# Shaping a minibinder for the IRAK2 death domain

The target is the death domain of human interleukin-1 receptor-associated kinase-like 2 (IRAK2). The site is mostly helical, with acidic E13 and E18, aromatic W14 and Y22, nonpolar M17, L27 and L30, polar S21 and T25, and basic R31.

Target sequence: LDDLCRNMDALSEWDWMEFASYVITDLTQLRKIKSMERVQGVSITRELLWWWGMRQATVQQLVDLLCRLELYRAAQIILNWK

Starting binder, 81 residues: MSARELRRLLERLASEPASRRSLRAAKGAGSLEEVEAVADPPLREVIRSVKHDSPRMQILALMFVDDVIDEYDERERRAAN

This is the structural model for those sequences.
Amino acid sequence: LDDLCRNMDALSEWDWMEFASYVITDLTQLRKIKSMERVQGVSITRELLWWWGMRQATVQQLVDLLCRLELYRAAQIILNWK
Amino acid sequence: MSARELRRLLERLASEPASRRSLRAAKGAGSLEEVEAVADPPLREVIRSVKHDSPRMQILALMFVDDVIDEYDERERRAAN
Repeated sequence: LDDLCRNMDALSEWDWMEFASYVITDLTQLRKIKSMERVQGVSITRELLWWWGMRQATVQQLVDLLCRLELYRAAQIILNWK
Repeated sequence: MSARELRRLLERLASEPASRRSLRAAKGAGSLEEVEAVADPPLREVIRSVKHDSPRMQILALMFVDDVIDEYDERERRAAN
């Protein structure tokens, strides 16, 4: 998980926000998570995925979305988990 | 309209003094209507186009408005270092 978060936190803010827009459809929640990037030691990808997992998102849904957005390195990191 | 096209339009507007000022005024807006209310003509045109797009694109535009000025200011700060 840490490798995934490091990889995705390094995306441009525009690419990160595009990915996040498929995960969260609530502007207030998106802004809340994005604002945490100013906090030392916080991974906004970890926060986003935590929120998404609580809404019953699956690992397969995550892989599918990453591939759809051509974020293949991130998808490969997940696939290497097993 | 794609997220990449929207990003490019907003970055171009942030490079122009008048549109940059409008984007600063629009930061934190809760709706596209709020952005449009403070927008100069070029920004207003972009917002009107986004209003005809999907709800996801509309939310993404509001997030991009928040961020485009911060990115511009960060780039300027680094260049001046």

All structures and binding effects here are computed predictions, not experimental findings. Each mutant is compared with its parent, the best design so far. Below, target residues are labelled as such, and all others belong to the binder.

## Around target W14

E11 in helix 1 and E71 in helix 5 lie against target W14, and E71 hydrogen-bonds to it. True or false: E11Q+E71Q would boost predicted affinity.

Result: False; predicted affinity stays about level, and the parent is kept. Q11 still meets target W14, while Q71 leaves it and only grazes target E13. Neither glutamate's charge appears essential.

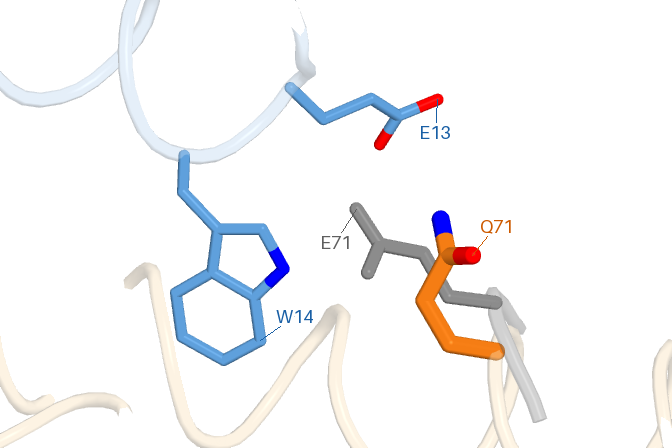
E71Q beside target E13 and W14, with the old side chain gray, the new one orange and target residues blue. Each close-up shows one of several predicted models, with close polar atoms joined by dashes; the description keeps to bonds found in a majority of the models.

A3 in helix 1 touches target E18, and F64 in helix 5 rests on target W14 and M17. Is A3V+F64Y predicted to bind more tightly than the parent?

Result: No, about as tightly in the model, so the parent stays. Both positions keep their partners, and Y64 adds a hydrogen bond to the backbone of target W14. Losses elsewhere, including R7's salt bridge to target D15, may offset it.

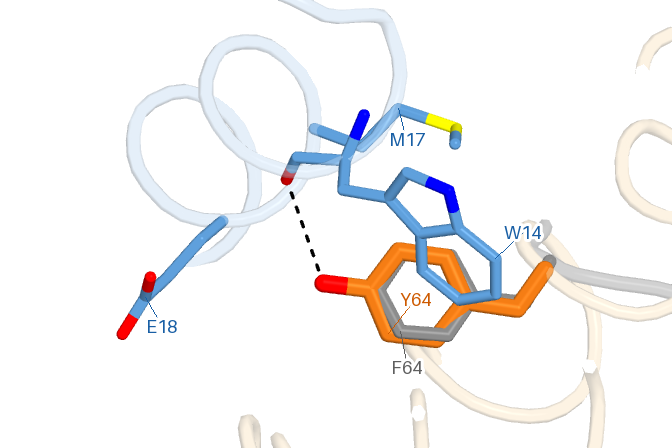
F64Y with target W14, M17 and E18.

## Helix 5 and its neighbours

Along helix 5, R56 touches and hydrogen-bonds to target S21 and Y22, M63 nestles among target M17, L27, L30, R31 and K34, and V68 meets target W14. Would R56H+M63Y+V68Q be a step backward?

Result: Yes, predicted binding worsens. H56 keeps the hydrogen bond to target Y22 but loses the other. Y63 bonds to target E13 but leaves target L27 and L30, and Q68 scarcely reaches target W14. Lost nonpolar contact is a plausible cause.

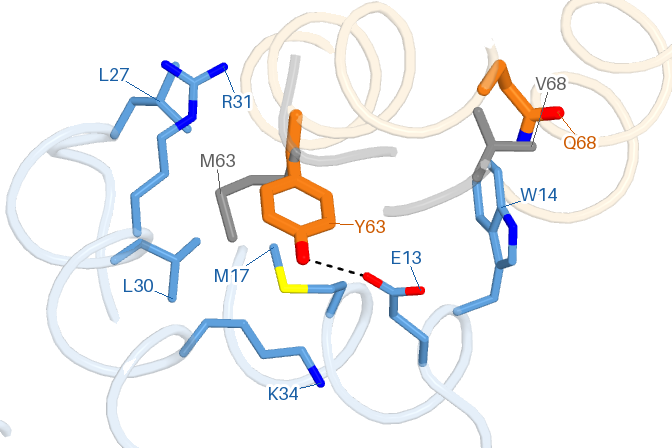
M63Y+V68Q with target E13, W14, M17, L27, L30, R31 and K34.

The loop residue G30 brushes target L27 and R31, while R56 bonds to target S21 and Y22. Might G30V+R56V make this a weaker binder in the model?

Result: Yes, it is predicted to be far weaker. No reliable binding pose emerges, so the new contacts are unknown. Valine cannot reproduce arginine's side-chain hydrogen bonds and may also strain a glycine loop.

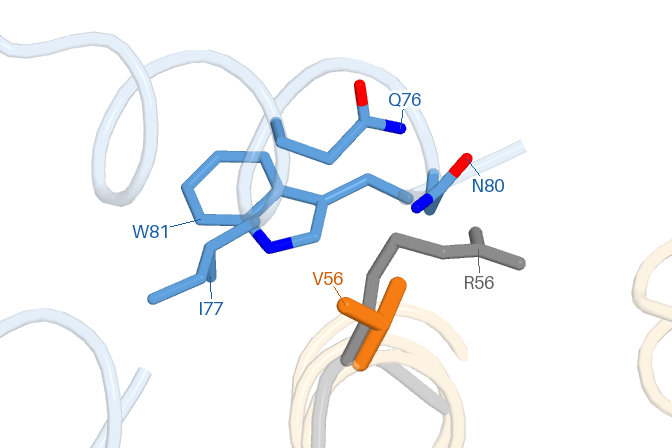
R56V, with the parent overlaid on the mutant's pose, near target Q76, I77, N80 and W81.

L60 contacts target M17, E18 and S21. It lies between R56, on target S21 and Y22, and M63, on the patch around target L30. True or false: R56E+L60S+M63T weakens predicted binding.

Result: True, predicted binding becomes much weaker. The model cannot place the binder with confidence. Reversing a charge while shrinking two nonpolar side chains probably dismantles the centre of the interface, though each substitution's share is unknown.

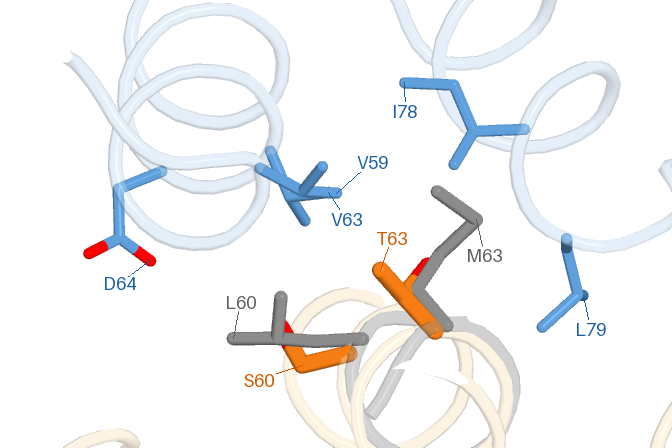
L60S+M63T, with the parent overlaid on the mutant's pose, near target V59, V63, D64, I78 and L79.

## Facing target E13, W14 and M17

R7 in helix 1 leans on target W14 and forms a salt bridge with target D15. Does R7I leave the target more firmly bound in the model?

Result: No, the predicted hold is less firm. I7 still touches target W14 but cannot form the bridge, and E11 and V68 lose contact with that tryptophan. The bridge also disappears in mutants that hold level, so looser packing may be the better explanation.

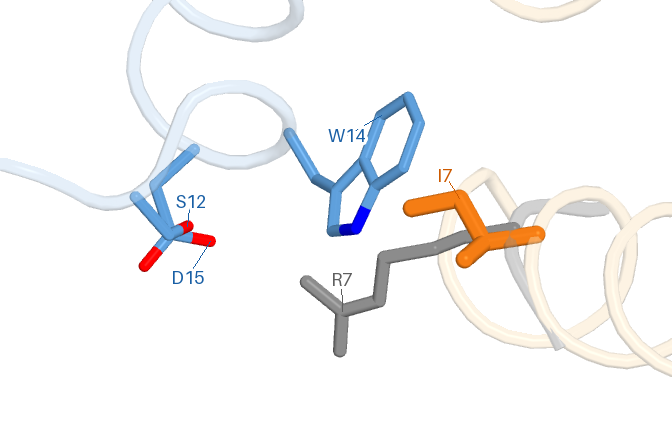
R7I with target S12, W14 and D15.

M63 reaches the patch that includes target L27 and L30, F64 covers target W14 and M17, and V68 adjoins target W14. True or false: M63Y+F64H+V68F would raise computed affinity.

Result: False; computed affinity goes down. H64 and F68 keep their partners, but Y63 again trades the target's leucines for a hydrogen bond to target E13. G28 also loses its backbone bond to target R31. Both M63Y mutants share these changes, which suggests that tyrosine fits poorly here.

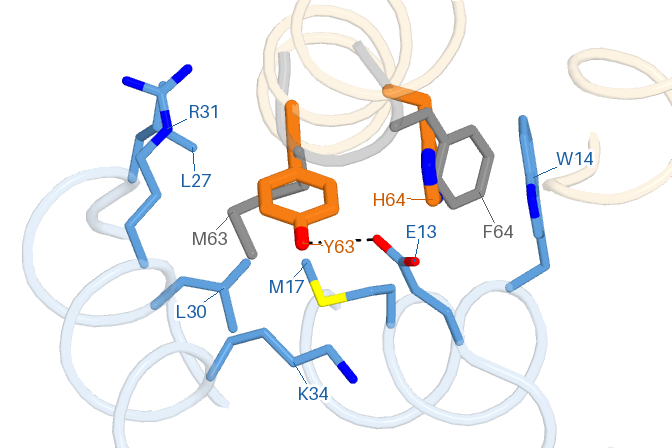
M63Y+F64H with target E13, W14, M17, L27, L30, R31 and K34.

In helix 5, I59 touches target T25 and L27, F64 sits on target W14 and M17, and D67 meets target M17 close to the like charge of target E13. Is I59R+F64Y+D67I expected to bind more tightly than the parent?

Result: Yes, far more tightly by prediction, and this mutant becomes the parent. I67 fits against target E13, W14 and M17, while R59 and Y64 hydrogen-bond to the backbones of target S21 and W14, respectively. Replacing charge repulsion with nonpolar packing at position 67 is a likely contributor, although no mutant isolates it.

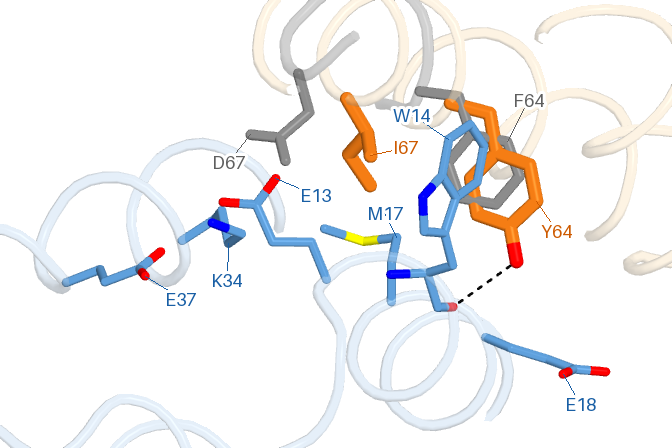
F64Y+D67I with target E13, W14, M17, E18, K34 and E37.

R56 bonds to target S21 and Y22, I67 covers target E13, W14 and M17, and E71 bonds to target W14. Would R56P+I67R+E71Q set the binder back?

Result: Yes, modelled binding worsens. P56 makes a backbone hydrogen bond with target S21 but loses the bond to target Y22. R67 gains a salt bridge with target E13, yet sits near the positive charge of target K34. That repulsion, or the loss of R56, may outweigh the bridge.

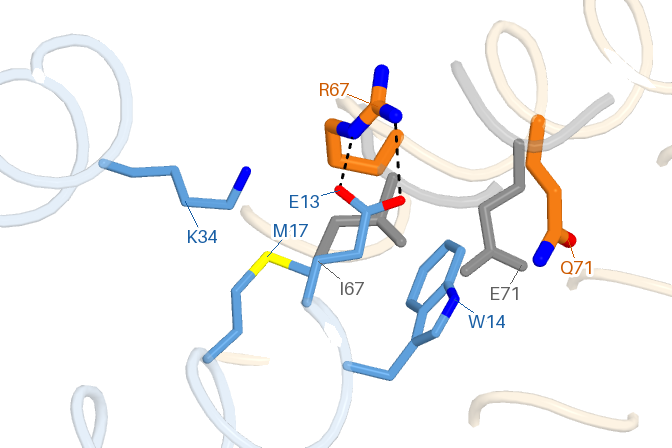
I67R+E71Q with target E13, W14, M17 and K34.

## The rim of the interface

G30, in the loop, only skims target L27 and R31. Might G30R make the binder weaker in the model?

Result: Not weaker; it is predicted to be slightly stronger, and G30R is carried forward. R30 also only skims those residues, so the contacts do not explain the gain.

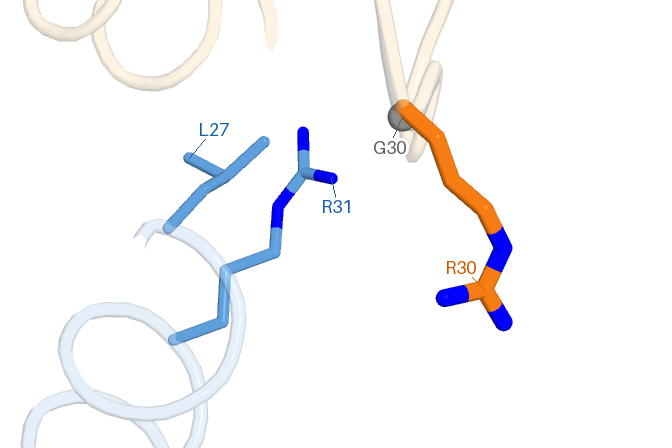
G30R with target L27 and R31.

R59 touches target T25 and bonds to the backbone of target S21, while Y72, farther along helix 5, has no lasting contact with the target. True or false: R59I+Y72F lowers predicted affinity.

Result: False, predicted binding strengthens, and this mutant becomes the parent. I59 keeps target T25 without the hydrogen bond, and F72 makes no consistent contact, so the cause is unclear. Evidently the earlier large gain does not require R59, which points to Y64 and I67.

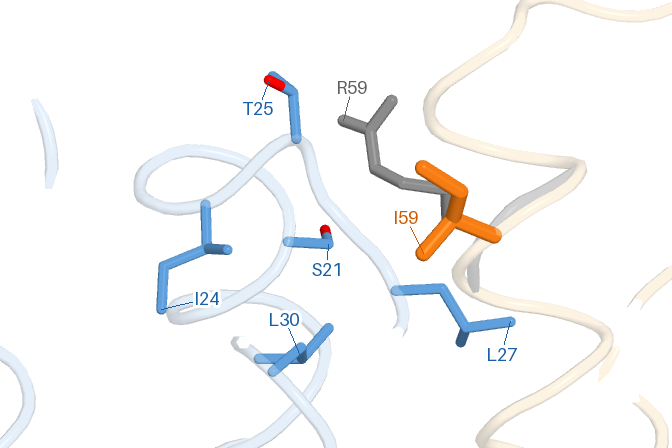
R59I with target S21, I24, T25, L27 and L30.

E71 rests on and hydrogen-bonds to target W14, close to the negative charge of target E13. Does E71R leave the target more firmly held in the prediction?

Result: No, the modelled hold is about as firm, and E71 stays. R71 only brushes those two residues. Relief from repulsion may cancel the lost bond, or this position may simply matter little.

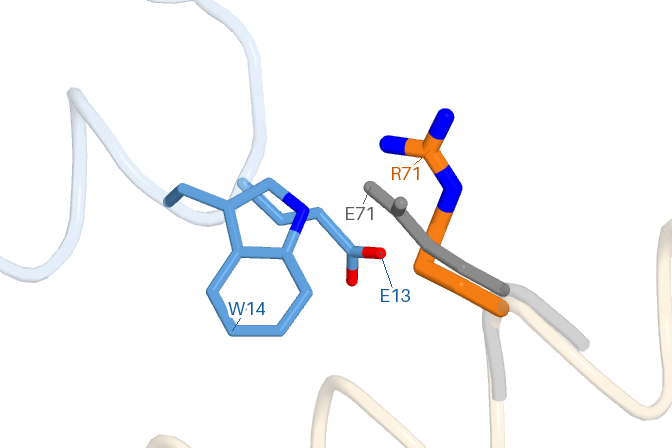
E71R with target E13 and W14.

## Across helix 1, the loop and helix 5

R7 and E11 both touch target W14, and I67 lies on target E13, W14 and M17. True or false: R7S+E11L+I67W would improve predicted affinity.

Result: False; predicted affinity drops. S7 and L11 retain contact, but W67 leaves target E13 and W14 and lies against target M17 and K34. E71 also loses its hydrogen bond. Tryptophan may be too bulky for isoleucine's niche, though the helix 1 substitutions could contribute.

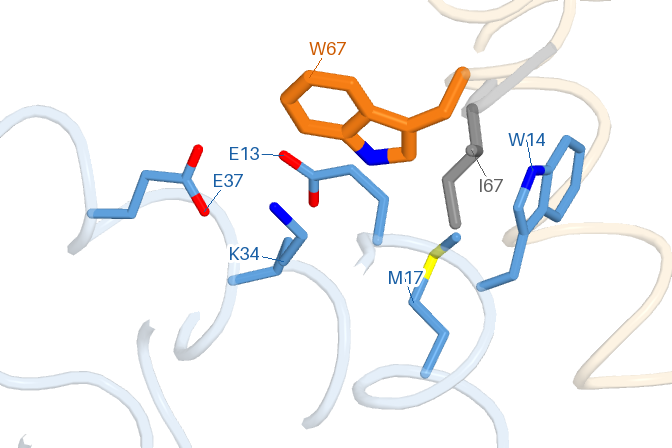
I67W with target E13, W14, M17, K34 and E37.

A3 touches target E18, G28 in the loop makes a backbone hydrogen bond to target R31, and L62 in helix 5 meets target L27. Is A3K+G28K+L62F predicted to bind more tightly than the parent?

Result: No, far less tightly in the model. K3 gains a salt bridge with target E18, and F62 contacts target L27 and R31. However, K28 and A29 both lose their backbone bonds to target R31. The loop may need glycine's flexibility, or the larger F62 may crowd it.

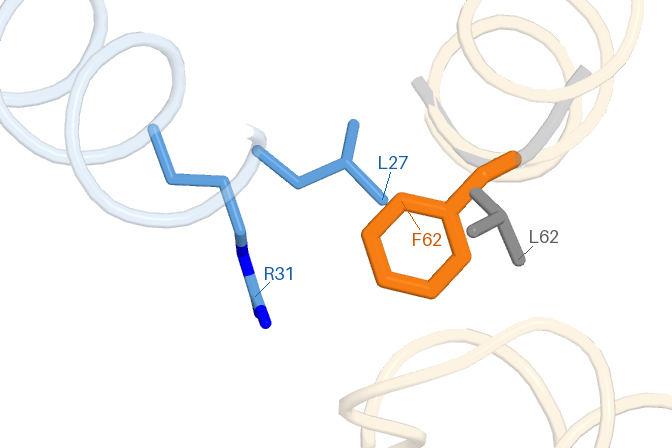
L62F with target L27 and R31.

A3 sits by target E18 and R7 by target W14, while Y64 covers target W14 and M17 and bonds to the former's backbone. Would A3K+R7V+Y64W be a step backward?

Result: Yes, predicted binding worsens greatly. K3 again pairs with target E18, and V7 touches target W14. W64 spreads onto target E13 but lacks tyrosine's hydrogen bond, and R56 loses its bonds to target S21 and Y22. The larger ring may displace helix 5, although A3K and the loss of R7 also recur in other setbacks.

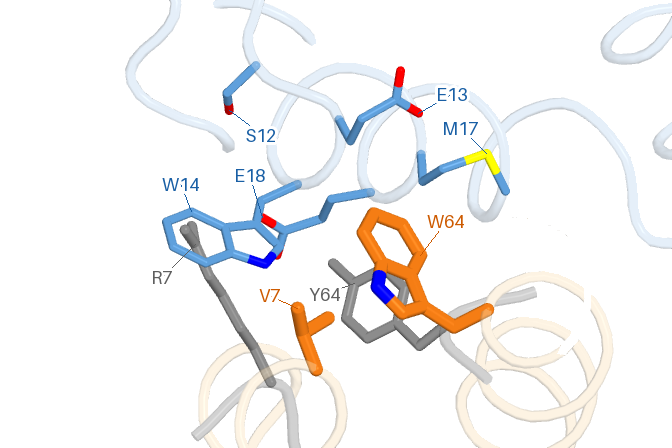
R7V+Y64W with target S12, E13, W14, M17 and E18.

## The whole interface

The best design carries G30R+F64Y+D67I+Y72F, with position 59 back to isoleucine. Its interface is modelled with confidence, and it is predicted to bind far better than the starting design.

Final sequence: MSARELRRLLERLASEPASRRSLRAAKGARSLEEVEAVADPPLREVIRSVKHDSPRMQILALMYVDIVIDEFDERERRAAN

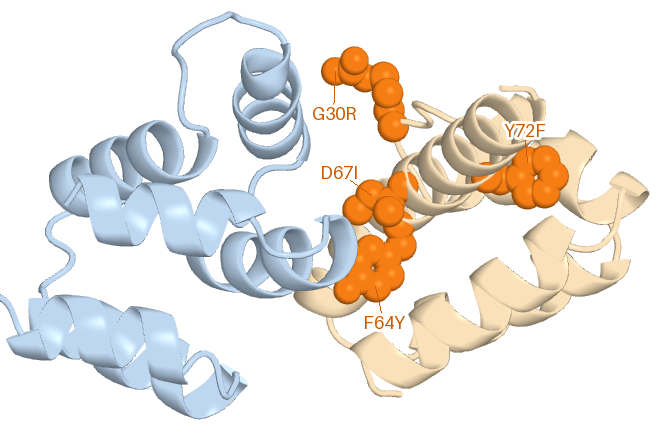
The final complex, with the target pale blue, the binder pale orange and the side chains that differ from the start as orange spheres.

The predictions favor a largely nonpolar helix 5 face laid across target W14, M17, L27 and L30. They support leucine at 60, flexible methionine at 63, tyrosine or perhaps phenylalanine at 64, and a medium-sized hydrophobic residue such as isoleucine at 67. I59, L62 and V68 complete that face.

Around it, they favor R56 bonding to target S21 and Y22, R7 against target W14, and a G28–A29 backbone able to reach target R31. Arginine at 30 helps slightly, and position 71 tolerates several polar side chains.

They disfavor charge at 67, which lies between target E13 and K34, as well as tryptophan at 64 or 67, tyrosine at 63, and shorter replacements for R7 or R56. Most of these preferences are inferred from combined substitutions. In those mutants, a new salt bridge repeatedly fails to make up for disturbed packing or lost hydrogen bonds.